User: The target is a DUF1798 family protein from Bacillaceae: MAGMTKELAQLTELLLSKVAEAEEIYRQAREEEKTFDFYQVIKPYADEVKELADRWEDLAKEWQKAAKPKHISPLQIQNTHNNLLQVSVHCHIPQSSKSRFIKHCNASAYVLEQVKQLLS

The starting minibinder has 68 residues: NPHRKFASISPKPILEFAEFLGANAVYDFLGDIEKSVPPEKMDLFREYVESVIKLTKKNGYEVKFKFQ

The two are predicted to dock like this:
Amino acid sequence: MAGMTKELAQLTELLLSKVAEAEEIYRQAREEEKTFDFYQVIKPYADEVKELADRWEDLAKEWQKAAKPKHISPLQIQNTHNNLLQVSVHCHIPQSSKSRFIKHCNASAYVLEQVKQLLS
Amino acid sequence: NPHRKFASISPKPILEFAEFLGANAVYDFLGDIEKSVPPEKMDLFREYVESVIKLTKKNGYEVKFKFQ
Repeated sequence: MAGMTKELAQLTELLLSKVAEAEEIYRQAREEEKTFDFYQVIKPYADEVKELADRWEDLAKEWQKAAKPKHISPLQIQNTHNNLLQVSVHCHIPQSSKSRFIKHCNASAYVLEQVKQLLS
Repeated sequence: NPHRKFASISPKPILEFAEFLGANAVYDFLGDIEKSVPPEKMDLFREYVESVIKLTKKNGYEVKFKFQ
């Protein structure tokens, strides 16, 4: 239990940093009208986020079931996982809807910040 | 660069996209690209979309896309 919540806290911090990183990638991509190679850049980045998010979701669901934290539901955990995957890809695509991208970033960060606070 | 919008997005990467994010994400992506397609390249974009839909459907995903 102590080892699980320590790893969950570490992953939560890493994923918060990935959301911030993705926001900066998106901002630069739109400003500079960048394109990224899918196999050399986008897929490796998305795969890295997926690895972290998959482990985070597994641990967060176990933690949620055991501790039953106030205001964190299994659905929020599942949606956060999906939003993180969306963000990891769409941040490289300047044509992606800005409002949709920012919505996914904000929704992910909200749940991650709540989990961080509950584990501190 | 007019090729930027298609060069990073051939049909095979879109299949990986669909597997990773699901068919609804592909729908959103195609809609976002459509907004940037110049009128003289619209027929090429339609062919690209048809290729994406055919490939994703062959692999078990249904992308319901409506041209504007």

Where do they meet?

Model: The binder's first helix lies across target Phe38, Tyr39, Ala46, Leu85 and Val89, beside Lys43 and Lys50. Its second helix meets target Ile93, Ser96, Ser97 and Arg100. All structures and outcomes here are computed predictions, with no measured affinities behind them.

User: Each round substitutes binder residues in the incumbent, the best design so far. Glutamate 16 to lysine comes with phenylalanine 20 to isoleucine. Glu16 touches target Phe38 and Lys43; Phe20 touches target Ala46, Lys50, Leu85 and Val89. Is predicted binding up, down or flat?

Model: Down, with no reliable pose. Charge repulsion near target Lys43 or loss of the broad ring could be responsible.

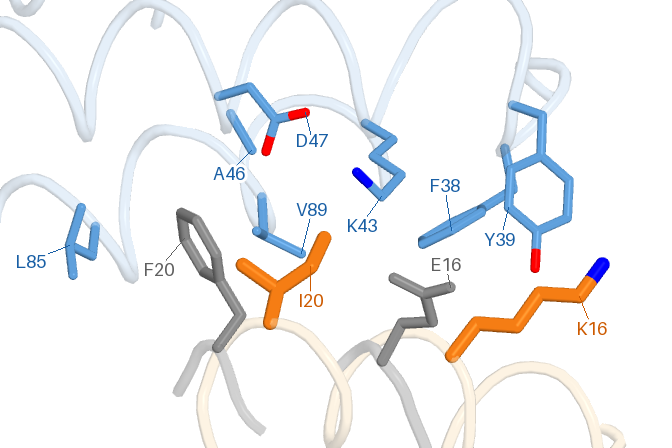
Glutamate 16 to lysine and phenylalanine 20 to isoleucine near target Lys43 and Leu85, with old side chains gray, new ones orange and target residues blue. Throughout, dashed lines are the polar contacts of just the one model drawn; some don't hold up in repeat predictions, and the text doesn't count them.

User: Binder Ala25 grazes target Gln86. Would alanine 25 to leucine leave binding unaffected?

Model: No, predicted binding drops. The placement becomes uncertain; perhaps leucine lacks room.

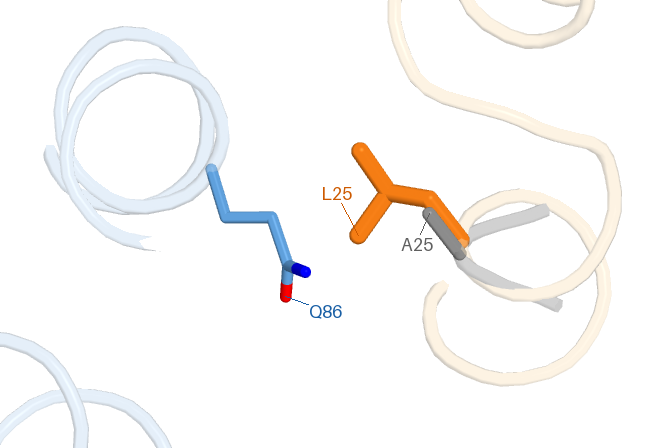
Alanine 25 to leucine beside target Gln86.

User: Gain, loss or no change from leucine 21 to isoleucine with aspartate 28 to serine? Leu21 meets target Leu85, Gln86 and Val89, and Asp28 meets target Arg100.

Model: A predicted loss, without a dependable pose. Altered branching or the missing negative charge might matter.

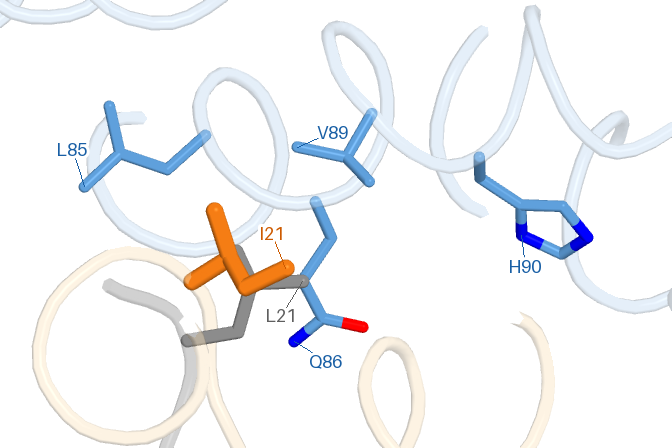
Leucine 21 to isoleucine near target Leu85, Gln86 and Val89.

User: Leucine 21 to isoleucine now accompanies serine 36 to aspartate, where serine brushes target Gln95. Up, down or flat?

Model: Down in the prediction, again with no settled pose. Suspicion falls on the shared isoleucine, though neither round isolates it.

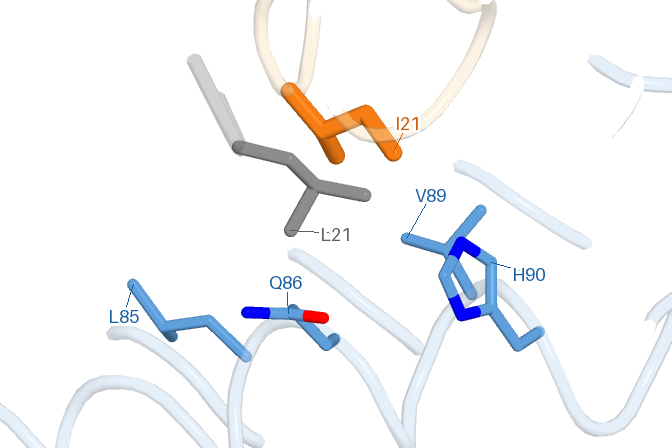
Leucine 21 to isoleucine beside target Leu85 and Val89.

User: Is it true that glutamate 16 to methionine, against target Phe38 and Lys43, would leave binding unaffected?

Model: No, predicted binding rises greatly, making this the incumbent. Methionine keeps both neighbors and adds target Ala46, plausibly through nonpolar packing. The binder also shifts, bringing its Lys12 against target Phe38 and Tyr39.

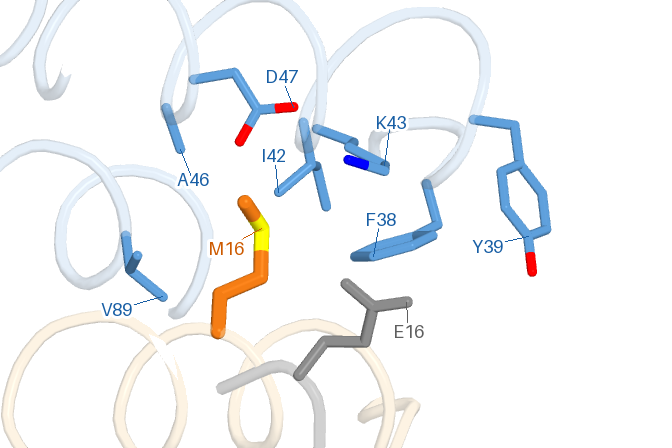
Glutamate 16 to methionine among target Phe38, Lys43 and Ala46.

User: Gain, loss or no change from isoleucine 9 to leucine with aspartate 32 to tyrosine? Ile9 touches target Gln95, while Asp32 skims target Ser97 and Arg100.

Model: A large predicted loss, leaving no trustworthy pose. A bulky neutral ring may suit the arginine's surroundings less than a small acid.

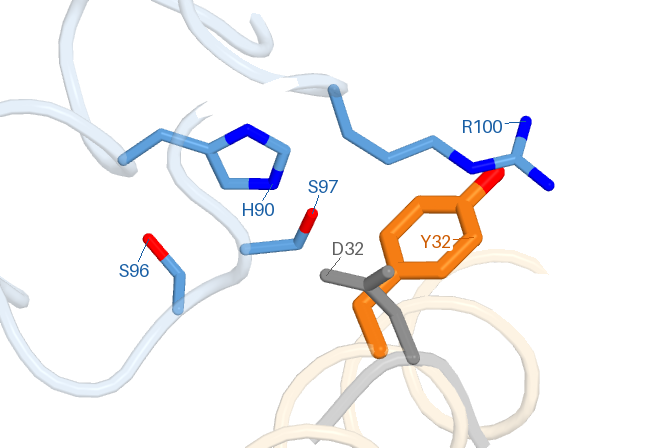
Aspartate 32 to tyrosine near target Ser97 and Arg100.

User: Up, down or flat after proline 13 to leucine and aspartate 28 to glycine? Pro13 rests on target Phe38, Ile42 and Ile93; Asp28 now only grazes target Arg100.

Model: Sharply down, as modelled, and the placement is unclear. Leucine might crowd the site, or glycine might loosen the second helix.

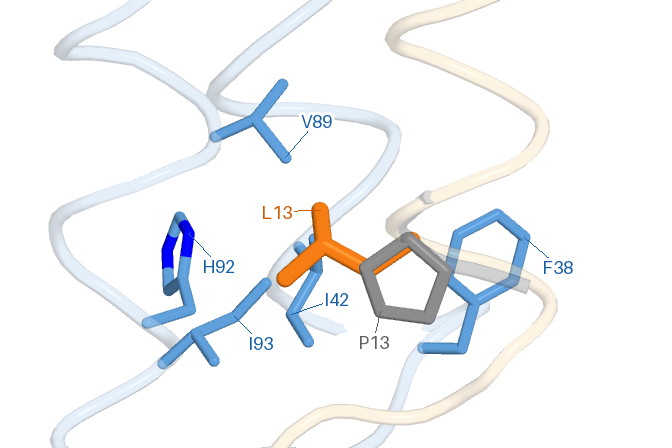
Proline 13 to leucine, overlaid on the earlier pose, near target Phe38, Ile42 and Ile93.

User: Would isoleucine 9 to leucine alone, beside target Gln95, leave binding unaffected?

Model: Yes, predicted binding is essentially unaffected, and the incumbent stays. Leucine keeps that contact, which implicates binder Tyr32 in the earlier paired loss.

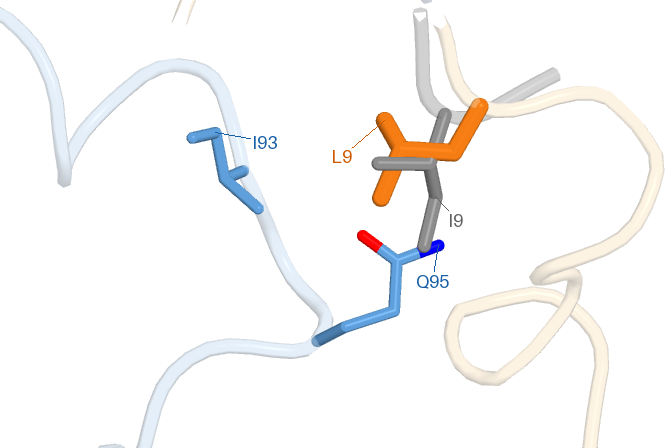
Isoleucine 9 to leucine near target Ile93 and Gln95.

User: Gain, loss or no change from leucine 21 to glycine? The leucine currently touches target Asn82, Leu85 and Gln86.

Model: A large computed loss. Glycine holds no steady contact, so it probably costs packing and perhaps helix stability.

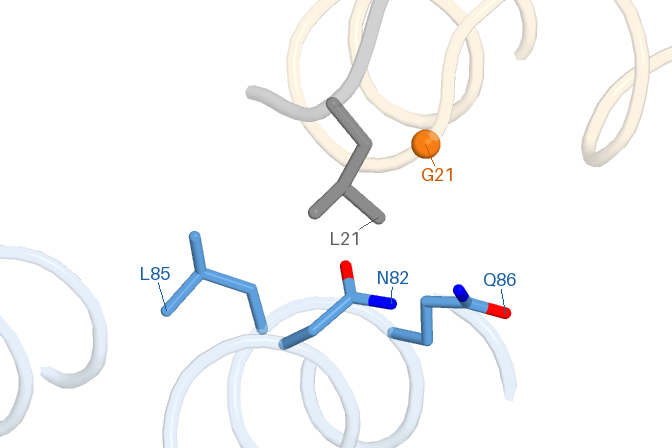
Leucine 21 to glycine opposite target Asn82, Leu85 and Gln86.

User: Binder Met16 lies against target Phe38, Lys43 and Ala46. Up, down or flat after methionine 16 to histidine?

Model: Far down in the prediction, with no reliable pose. A rigid polar ring may fit poorly where a flexible chain sits.

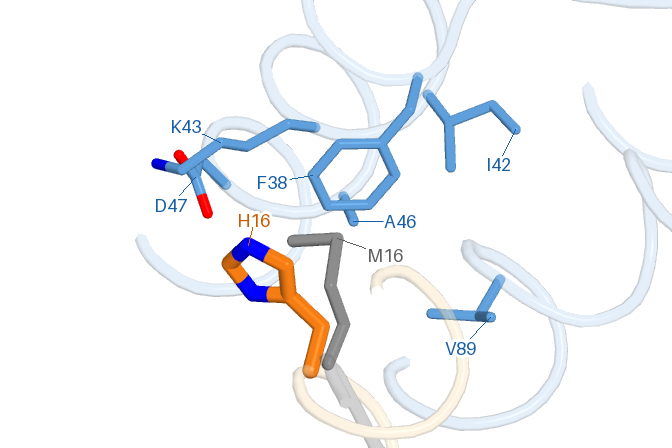
Methionine 16 to histidine near target Phe38, Lys43 and Ala46.

User: Would lysine 12 to glutamate with phenylalanine 29 to leucine leave binding unaffected? Lys12 meets target Phe38 and Tyr39; Phe29 meets target His90, Ile93 and Ser96.

Model: No, binding is expected to drop. Glu12 retains only target Phe38, and Leu29 only target Ser96, so thinner packing at either position could explain it.

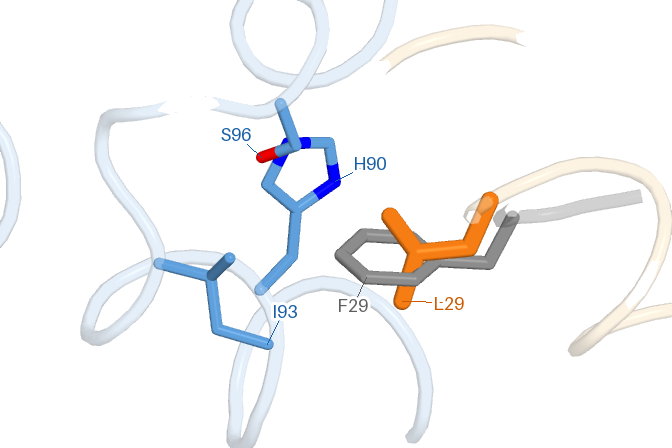
Phenylalanine 29 to leucine near target His90, Ile93 and Ser96.

User: Gain, loss or no change from phenylalanine 17 to isoleucine? The ring touches target Gln86, Val89 and His90.

Model: A predicted gain, and a new incumbent. Isoleucine keeps target Val89 and His90. Its smaller size may fit more easily, though the contacts alone don't explain the gain.

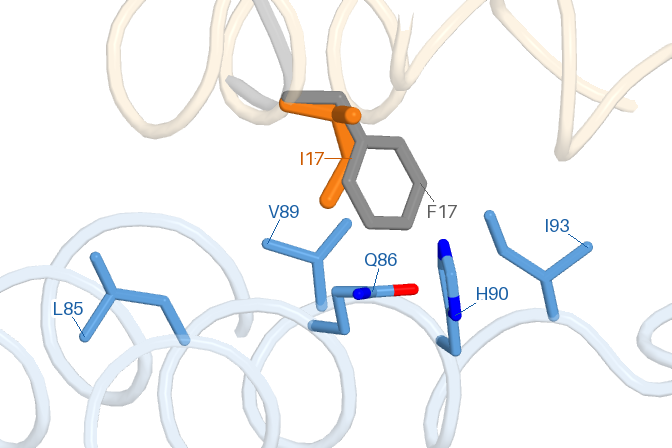
Phenylalanine 17 to isoleucine beside target Val89 and His90.

User: Up, down or flat after methionine 16 to glutamate, where methionine still touches target Phe38, Lys43 and Ala46?

Model: Far down, as computed. Glutamate meets target Phe38 and Tyr39, and the shifted pose takes binder Lys12 off both. Losing methionine's packing probably contributes.

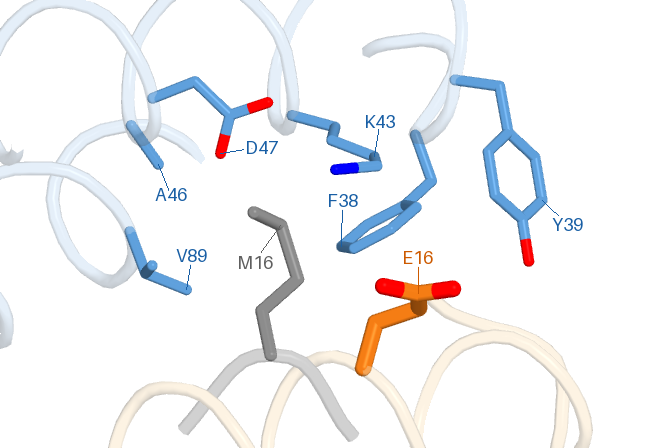
Methionine 16 to glutamate near target Phe38, Tyr39 and Lys43.

User: Would proline 2 to glutamate with phenylalanine 20 to arginine leave binding unaffected? Pro2 touches target Arg30; Phe20 covers target Ala46, Lys50, Leu85 and Val89.

Model: No, predicted binding drops. Glu2 has no lasting contact. Arg20 forms a salt bridge with target Asp47 and a hydrogen bond to the target's Ala46 backbone, but leaves Leu85 and Val89. Those polar links may not repay the lost nonpolar contact.

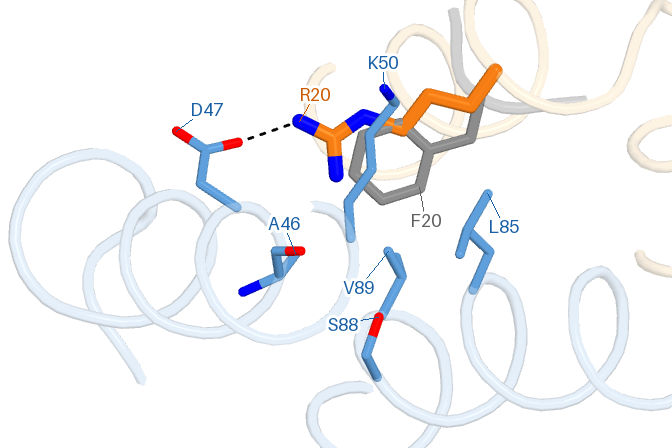
Phenylalanine 20 to arginine near target Ala46, Asp47 and Leu85.

User: Gain, loss or no change from histidine 3 to methionine with leucine 21 to glycine? His3 has no steady partner; Leu21 meets target Asn82, Leu85 and Gln86.

Model: A modelled loss. Met3 reaches target Gln95, but Gly21 merely brushes target Gln86. The missing leucine is again the likely cause.

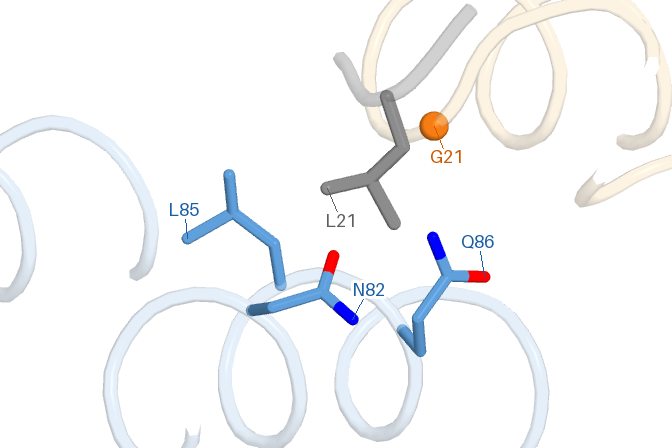
Leucine 21 to glycine near target Asn82, Leu85 and Gln86.

User: Up, down or flat after proline 13 to tyrosine with methionine 16 to glutamate? Pro13 touches target Phe38 and Ile42; Met16 touches target Phe38, Lys43 and Ala46.

Model: Predicted binding is far down. Tyr13 adds target Ile93 and Glu16 hydrogen-bonds to target Tyr39, but the pose shifts and binder Ile17 leaves target Val89. Glutamate alone already does badly, so tyrosine's share is unclear.

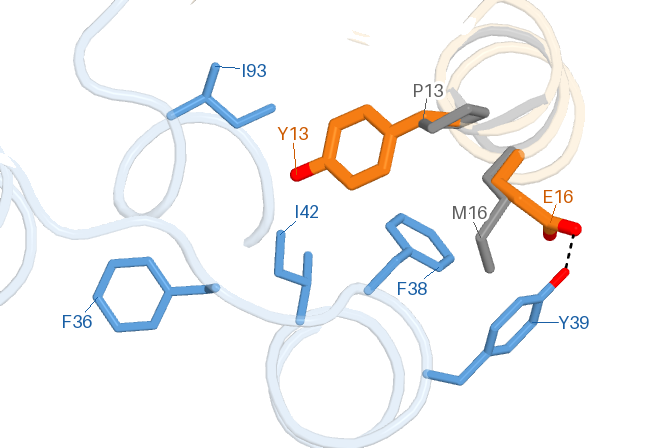
Proline 13 to tyrosine and methionine 16 to glutamate near target Phe38, Tyr39 and Ile93, with the old binder overlaid on the new pose.

User: Would serine 8 to glycine with methionine 16 to glutamate leave binding unaffected? Ser8, in a loop, has no steady contact; Met16 has the same target partners as before.

Model: No, predicted binding rises, and both substitutions enter the incumbent. Gly8 grazes target Thr35 and Phe36. In a shifted pose, Glu16 touches target Phe38 and Tyr39 and forms a salt bridge with Lys43. Since glutamate alone loses heavily, glycine makes the difference here, perhaps by letting the loop bend so the charges can pair.

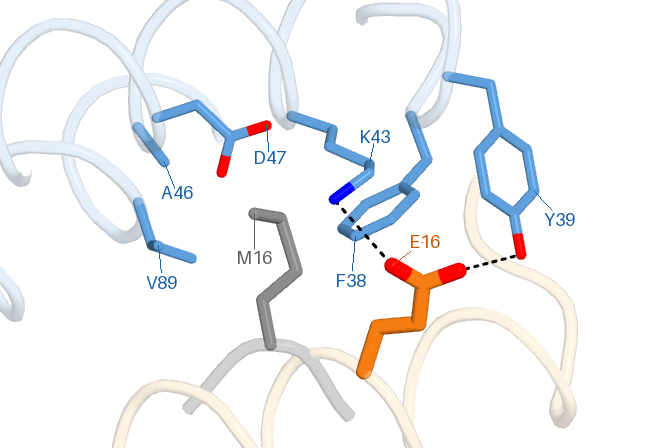
Methionine 16 to glutamate beside target Phe38, Tyr39 and Lys43.

User: Gain, loss or no change from isoleucine 9 to leucine with phenylalanine 29 to leucine? Both old residues now touch target Ile93.

Model: A predicted gain, and both carry forward. Each leucine keeps target Ile93, and Leu9 adds target Phe38. The changed pose may explain why substitutions that brought no benefit earlier now help, but neither can be credited alone.

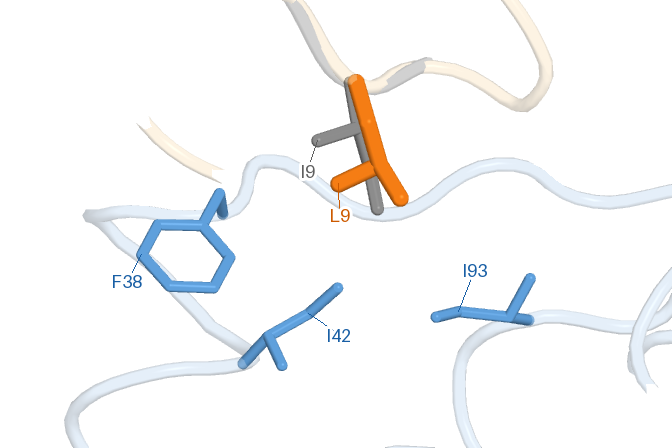
Isoleucine 9 to leucine near target Phe38, Ile42 and Ile93.

User: Up, down or flat after glutamate 16 to methionine with phenylalanine 20 to methionine? Glu16 engages target Phe38, Tyr39 and Lys43; Phe20 covers target Ala46, Lys50, Leu85 and Val89.

Model: Steeply down in the prediction. Met16 touches target Phe38, Lys43, Ala46 and Val89 but forfeits glutamate's salt bridge and hydrogen bond. Met20 keeps only target Lys50 and Leu85. Either change could be costly.

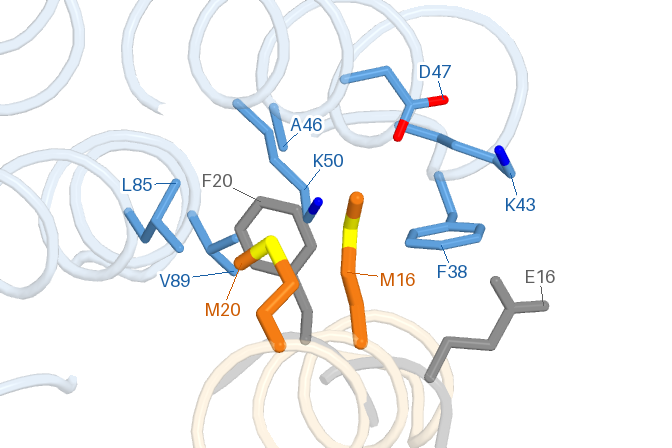
Glutamate 16 to methionine and phenylalanine 20 to methionine near target Lys43, Ala46 and Leu85.

User: Which design comes out best overall?

Model: The one carrying Gly8, Leu9, Ile17 and Leu29, predicted to bind far better than the start and with a confidently modelled interface: NPHRKFAGLSPKPILEIAEFLGANAVYDLLGDIEKSVPPEKMDLFREYVESVIKLTKKNGYEVKFKFQ

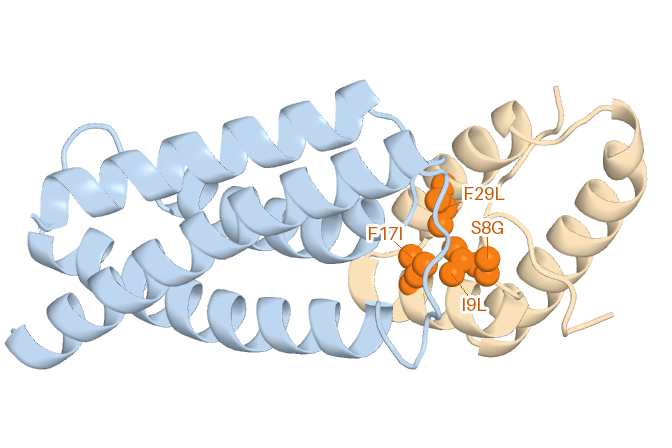
The whole final complex, with the target pale blue, the binder pale orange and side chains that differ from the start as orange spheres.

User: What does this target want from a binder?

Model: The predictions favor a nonpolar face on the first helix: compact Pro13 and Ile17 against target Phe38, with aromatic Phe20 and Leu21 over target Leu85 and Val89. Binder Leu9 and Leu29 meet target Ile93, while the acids Asp28 and Asp32 pair with target Arg100.

Binder position 16 depends on context. Methionine is favored alongside Ser8, whereas glutamate does well alongside Gly8, engaging target Tyr39 and Lys43.

In the binder, the predictions argue against histidine at 16, glycine at 21, leucine at 25 and probably tyrosine at 32. Replacing Pro13 or Phe20, or putting isoleucine at 21, also looks unfavorable, though that evidence comes only from paired substitutions.